# A minibinder against a Papaver thioesterase domain-containing protein

The binder covered a helical face of the target, lined with tyrosines and aliphatic side chains, and an adjoining strand rich in charged residues. The target was a thioesterase domain-containing protein from Papaver, possibly one domain of it, and the binder was a helical miniprotein of 71 residues.

Target sequence: MSSSTTNPQSSSSLYSSIISPEYSTENYLSWIYNTYLFLKRATVTLPDYSVKNGFFSDIIRDLLKVDRIERGRVACFFTVKSSVVNTYGTLHGGAVGVIAELVSLACARTFVAKDKDLFLGELSISYLAATGANVELEIEGCVARSGRNITTTSVDFRIKESRKMVYTARATFYATPVSNL

Starting binder sequence: MNREDIYDLAELVLIQAEAAPRASPEGLEELRALFAFLVRKGERAPGLGPEEFRRLRARVARAVEEGLRRA

A model of the two together, with the target as the first chain:
Amino acid sequence: MSSSTTNPQSSSSLYSSIISPEYSTENYLSWIYNTYLFLKRATVTLPDYSVKNGFFSDIIRDLLKVDRIERGRVACFFTVKSSVVNTYGTLHGGAVGVIAELVSLACARTFVAKDKDLFLGELSISYLAATGANVELEIEGCVARSGRNITTTSVDFRIKESRKMVYTARATFYATPVSNL
Amino acid sequence: MNREDIYDLAELVLIQAEAAPRASPEGLEELRALFAFLVRKGERAPGLGPEEFRRLRARVARAVEEGLRRA
């Protein structure tokens, strides 16, 4: 190994997954922290579109619990409470949409460069099964592809105990430069 | 990062430490890096006394060590 670090990152890791270059690493860690805050609702640091959805998305964020945040991957738990079910006692399709968007954006933020804004361009959801009150879901989002200006993500919702997939979503984000340094 | 931010960051580190048995190898490296980040920011945080931070750091360090051991 030469010394140098040639390698650790070997790096299977790559680009910024290295977590080694001091400046890059610190900025990446800051993005991971800010992603946590975004999911937890501690501050609104993204474009203010979440303000427009305020009350309902606040309820969803309160119920969404972070499990893991890694580069390109976010996992959360969500328990279906009566506050988010429809008149049939199953999780509102709108709640699934909000969760899918939140987790998708969080995933993209762990992967896309810090100097870019992300804008949701498309969200597609497949509702594969209904889930009743008090069901615990495990929700996992992953970056599927990331190019210069476009990042796509997938989010799978599974019943925690049985691992049965009940919803799956795809999102496409456009990345545009942010001139702030 | 002020005192409240440091506690939020510590919470994240604790969550990642608990999830360590399920983490990828990159996730474990990230956990170590996040703990180091907590230490650096906590040492400079306005409103957070050194003794208070030492106690917080020790608590988080124990959780990180346990998480890494289980992974």

All structures and outcomes here came from computation, and none was measured in an experiment. Each step tested one or two binder substitutions against the baseline, the best design up to that point.

## The helical face and its borders

Step 1, E11R+E30Y, gave a large predicted regression from the baseline. In binder helix 1, E11 had hydrogen-bonded to and rested against target Y36 while forming a salt bridge with target K40. In helix 2, E30 had both contacted and hydrogen-bonded to target Y28. The variant could not be placed reliably on the target, and this step alone could not separate the charge reversal from the added aromatic bulk.

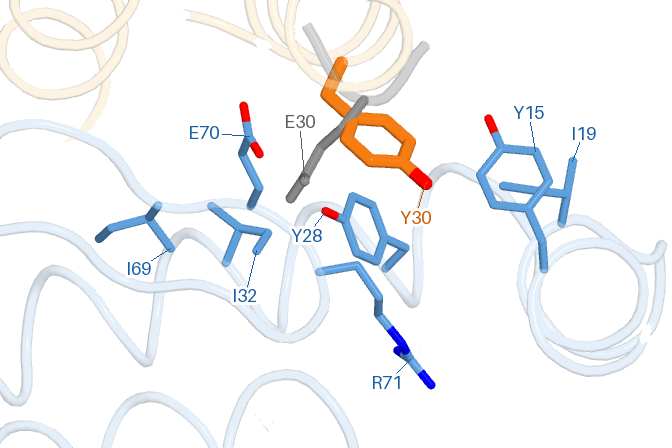
E30Y near target Y28, I32 and I69, with the old side chain in gray, the new one in orange and target residues in blue. In every panel, a dashed line is a polar contact in that particular model; the text goes by what most predictions agree on, which may be fewer bonds.

In step 2, M1I+D8L seemed to hurt predicted binding. The binder's terminal M1 had lain against target Y33, while D8 in helix 1 had touched target Y33 and L37 and paired with K40. Leucine cannot form that salt bridge, a plausible cost, but the binding mode was uncertain and neither substitution was tested alone.

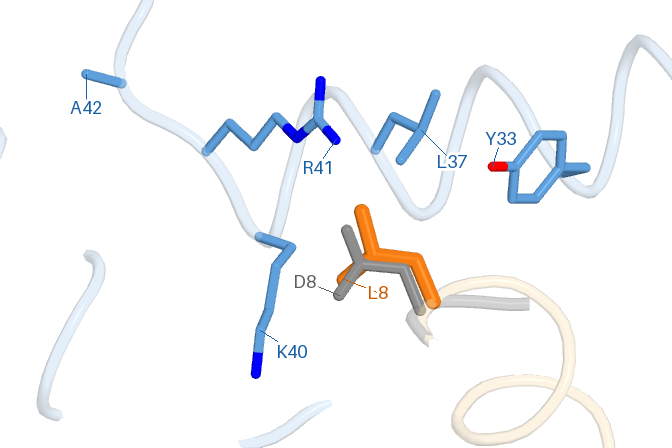
D8L beside target Y33, L37 and K40.

Per the model, L9N in step 3 probably lowered affinity sharply. Binder L9, in helix 1, had packed against target Y33, and no dependable arrangement emerged with asparagine. A short polar amide would be expected to cover an aromatic ring poorly, and asparagine is also less favorable in a helix.

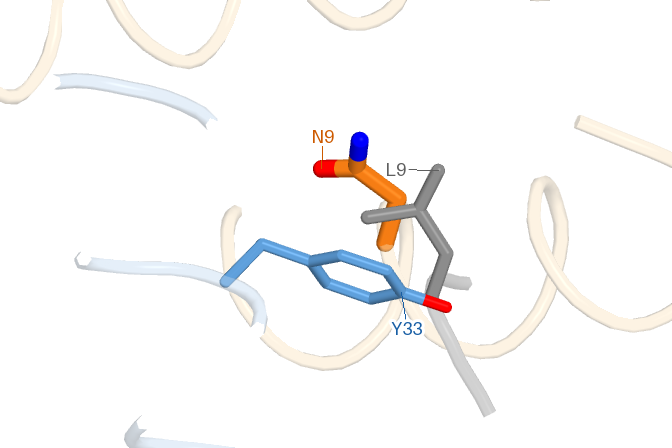
L9N next to target Y33.

With D5H+F37H applied in step 4, predicted binding was greatly reduced. Binder D5, in helix 1, had shared a backbone hydrogen bond with target Y33, and F37, in helix 2, had covered target E26, L29 and S30. The smaller, more polar histidine may have replaced phenylalanine poorly, although the unresolved complex and the paired changes left the cause open.

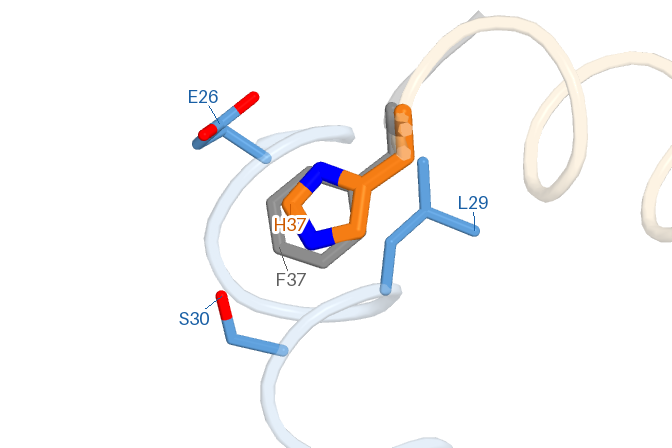
F37H among target E26, L29 and S30.

Step 5, I15K, was a predicted regression. Binder I15, in helix 1, had sat between target Y36 on the helix and V66 and D67 on the strand. Lysine might in principle have paired with D67, but it yielded no trustworthy placement. The junction apparently preferred a compact nonpolar side chain to a long charged one.

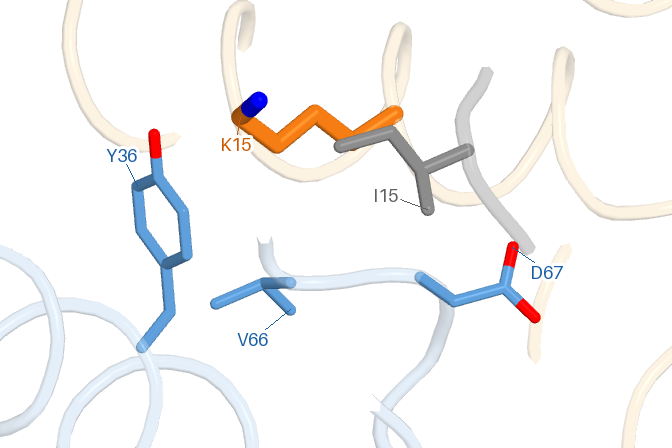
I15K near target Y36, V66 and D67.

In step 6, E11R alone seemed to hurt predicted binding severely, again leaving the binder's position uncertain. Arginine replaced the glutamate that had engaged target Y36 and K40, probably turning attraction to the lysine into repulsion. This substitution was enough to account for a loss like that of step 1, so the effect of E30Y remained unknown. The starting design was still the baseline.

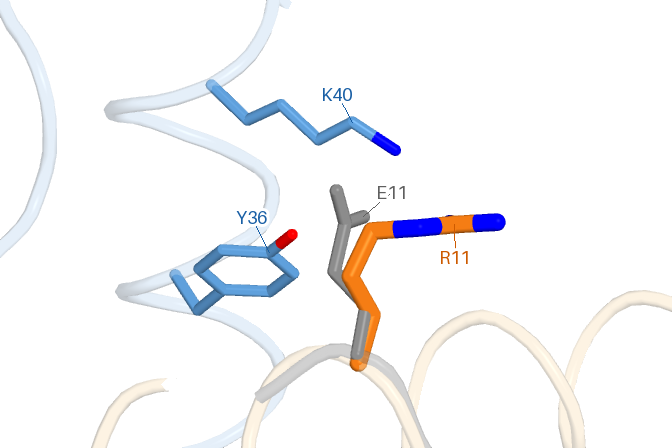
E11R beside target Y36 and K40.

## The strand from D67 to I69

Per the model, A19S in step 7 probably boosted affinity. Binder A19, late in helix 1, had merely rested on target R68. Serine contacted both D67 and R68 and hydrogen-bonded to the D67 backbone and to R68. Binder Q16, A23 and G27 also gained contacts with R68, while binder R22 no longer lay close to its like charge. A small hydroxyl appeared to suit this polar edge, adding hydrogen bonds with little bulk. A19S was carried forward.

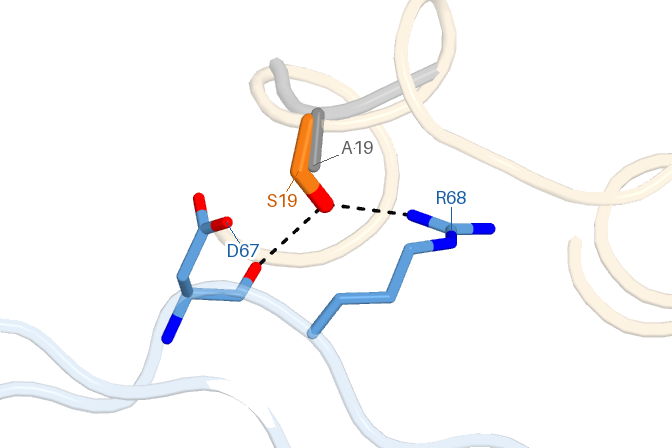
A19S against target D67 and R68.

With R22F applied in step 8, binding was predicted to be much reduced. Binder R22, at the end of helix 1, had formed a salt bridge with target D67, whereas phenylalanine only grazed target R73. Binder Q16 gained a hydrogen bond to R68, but S19 lost its packing there, G27 lost its backbone bond to R68, and D8 lost a salt bridge with target R41. Removing the charge pair probably unsettled the neighboring contacts.

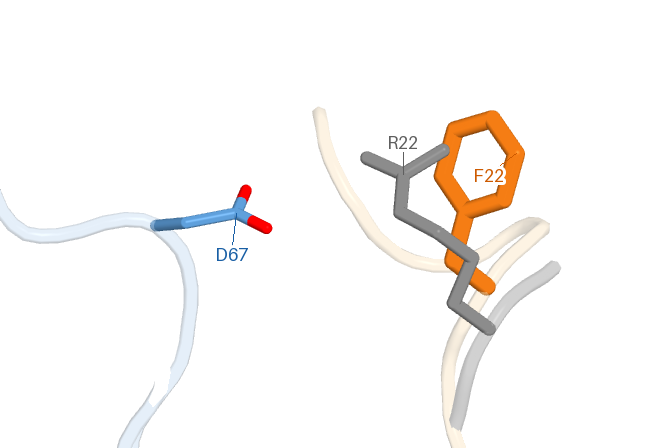
R22F near target D67.

Step 9, E30Q, was a predicted improvement on the baseline. Glutamine kept the glutamate's hydrogen bond and packing with target Y28, and added contact with I32 and a hydrogen bond to the I69 backbone. Binder Q16 and S19 each gained a hydrogen bond with target R68. Unlike a carboxylate, an amide can donate hydrogen bonds and carries no charge to bury, which may have let it link helix and strand. E30Q joined A19S in the baseline.

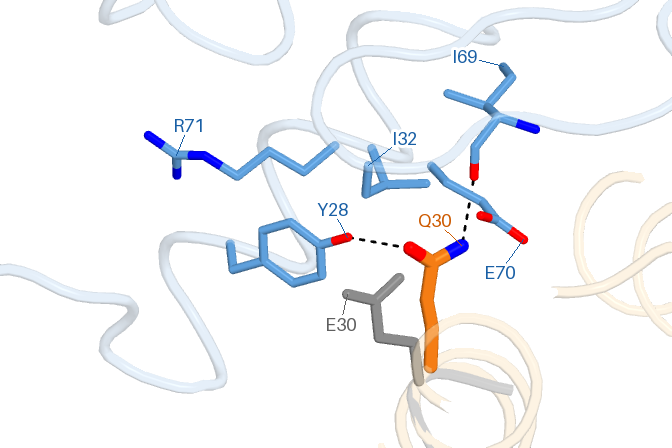
E30Q among target Y28, I32 and I69.

## Charged edges and the central patch

In step 10, D8E+K41R seemed to help predicted binding, and both were retained. Binder E8 kept the contacts with target Y33, L37 and K40 but gave up the salt bridge to target R41. The binder's own R41, in helix 2, paired with target E26 as lysine had, and binder Q16 gained a hydrogen bond to the target D67 backbone. Longer side chains of unchanged charge may have eased the fit, but the contacts did not clearly explain the gain, and neither substitution could be credited alone.

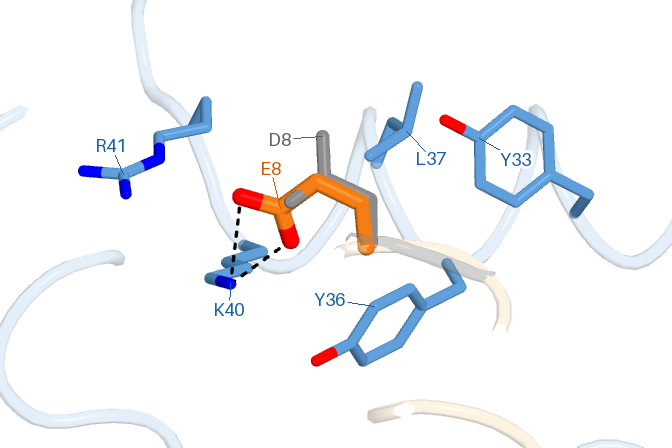
D8E near target Y33, L37, K40 and R41, with the old binder superimposed on the new pose.

Per the model, L12F+S19N in step 11 probably lowered affinity substantially. Binder L12, in the middle of helix 1, had packed against target I32, Y33 and Y36; phenylalanine kept these and reached I69. N19 bonded to D67 but lost all of serine's contacts with R68. Binder Q16 also lost its hydrogen bonds to R68, and I15 its contact with D67. Either larger side chain could have disturbed the fit along the strand.

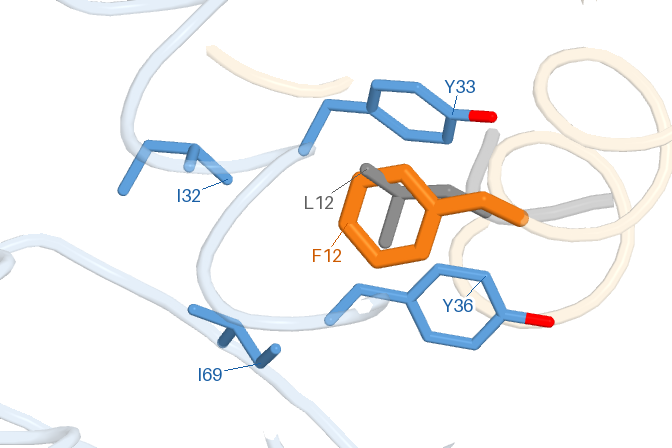
L12F among target I32, Y33, Y36 and I69.

With S24D applied in step 12, predicted binding was reduced. Binder S24, in the loop between helices 1 and 2, had hydrogen-bonded to target E70, both by its side chain and through a backbone bond. Aspartate lost these bonds and brought a negative charge close to the glutamate, so repulsion probably compounded the loss of the hydroxyl donor.

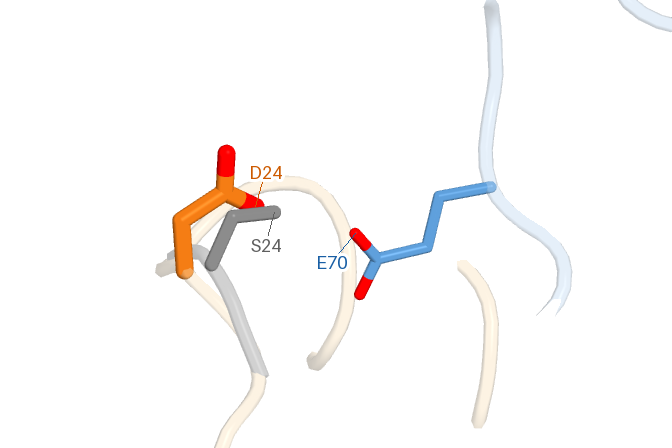
S24D beside target E70.

Step 13, R40H, gave a predicted regression. Binder R40, in helix 2, had formed a salt bridge with target E26, alongside binder R41. Histidine made only marginal contact with E26. Being shorter and mostly uncharged at neutral pH, it probably lacked both the reach and the charge for this pairing.

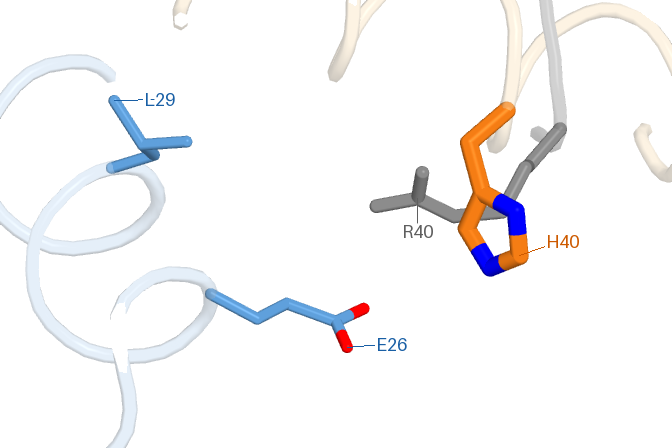
R40H near target E26 and L29.

In step 14, L12S seemed to hurt predicted binding badly. Leucine had filled the patch formed by target I32, Y33 and Y36, and the serine variant had no credible docked arrangement. A small polar side chain presumably left this nonpolar surface uncovered. Serine's benefit beside the polar strand at binder position 19 did not extend to this environment.

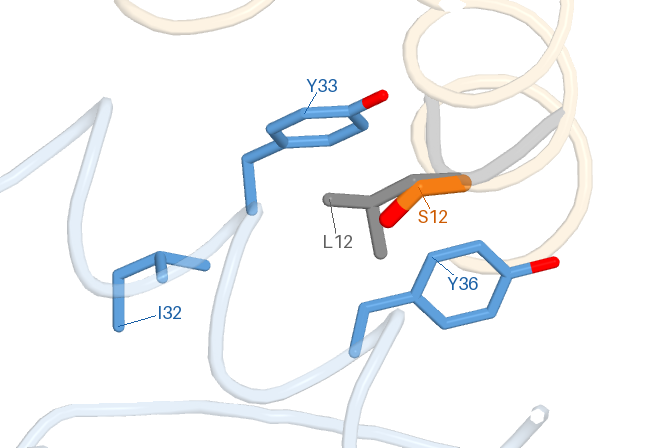
L12S near target I32, Y33 and Y36, with the variant superimposed on the earlier design's pose.

## Helix 3 and the strand-facing segment

Per the model, E65D in step 15 probably did not alter affinity appreciably. Binder position 65, in helix 3, had no persistent target contact with either side chain, so shortening the acid had little to disturb. The baseline kept E65.

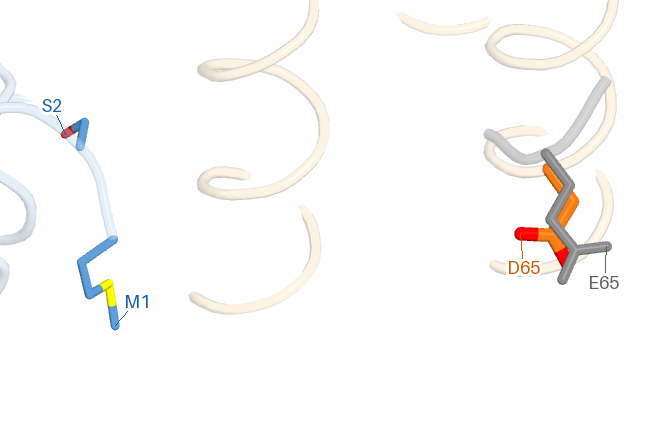
E65D shown with target M1 and S2.

With Q16A applied in step 16, predicted binding was strongly reduced. Binder Q16, in helix 1, had hydrogen-bonded to the target backbone at D67 and I69, and had both bonded to and leaned on R68. Alanine touched only target Y36, and the binder shifted. L12 lost contact with target I32, and S19 lost its hydrogen bonds to R68. The glutamine amide had probably held helix 1 in register with the strand.

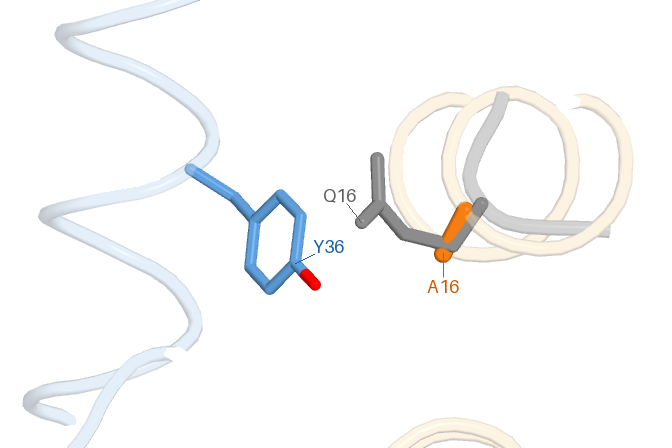
Q16A near target Y36, with the old binder superimposed on the new pose.

Step 17, A23Y+P25N, was a large predicted regression. Binder A23, in the loop, had rested on target R68; tyrosine added contact with E70 and a hydrogen bond to the I69 backbone. Binder S19 gained a bond to D67, but Q16 lost its contacts with R68, and R22 came close to that like charge. Position 25, at the start of helix 2, made no lasting target contact with either residue. Tyrosine may have crowded the strand, or losing proline may have loosened the turn; the two were not separated.

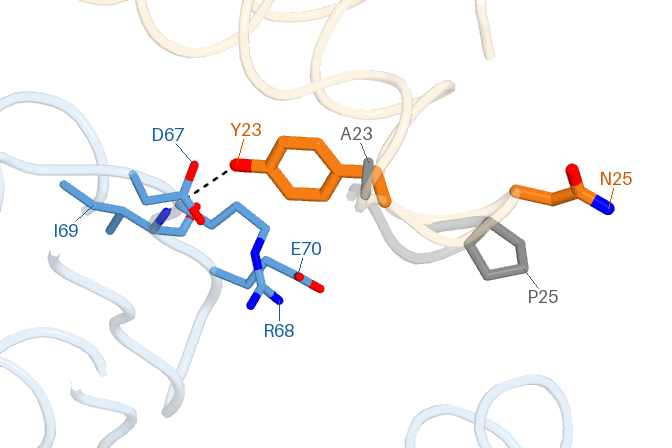
A23Y+P25N with target D67, R68, I69 and E70, the old binder superimposed on the new pose.

In step 18, E65A seemed to do essentially nothing to predicted binding and was not adopted. Like glutamate and aspartate, alanine stayed out of regular contact with the target, suggesting that neither length nor charge mattered much at this binder position.

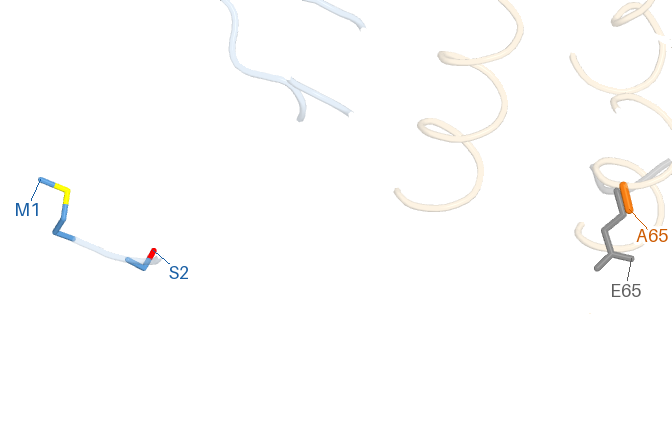
E65A shown with target M1 and S2.

## The interface as a whole

The best design was the baseline from step 10, carrying D8E+A19S+E30Q+K41R. It was predicted to bind far better than the starting design, and its interface was modelled with confidence.

Final binder sequence: MNREDIYELAELVLIQAESAPRASPEGLEQLRALFAFLVRRGERAPGLGPEEFRRLRARVARAVEEGLRRA

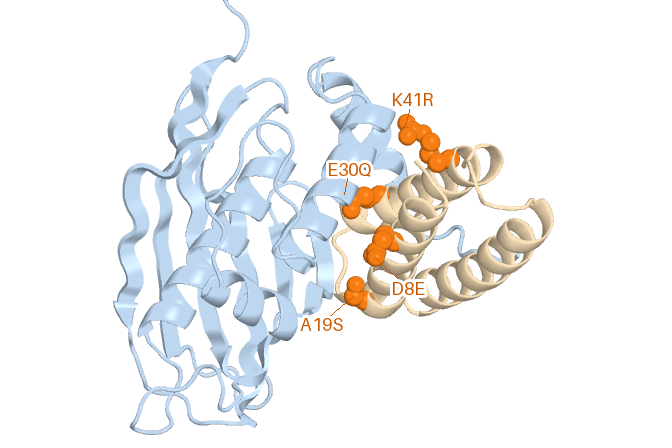
The final complex, with the target in pale blue, the binder in pale orange and side chains that differ from the start as orange spheres.

On the target's helical face, the predictions favored nonpolar cover: binder L9 on Y33, L12 on I32, Y33 and Y36, and I15 beside Y36. Binder A33, L34 and F37 covered target L29, although none was tested alone. Along the target strand from D67 to E70, they favored neutral hydrogen-bonding side chains: glutamine at binder positions 16 and 30, and serine at 19 and 24.

At the edges, the predictions favored complementary charge, with an acid at binder position 8 facing target K40, arginine at 22 facing D67, and arginines at 40 and 41 facing E26. They also favored glutamate over arginine at binder position 11, though it made no steady contact in the final complex.

The predictions disfavored polar or charged replacements at binder positions 9, 12 and 15, removal of the Q16 amide, loss of positive charge at 22 or 40, and an acid beside target E70. Added bulk at 12, 19 or 23 was suspect, but was tested only in pairs. Both such variants made new contacts while losing those between binder Q16 and target R68, so the predictions appeared to favor preserving that network over enlarging the interface.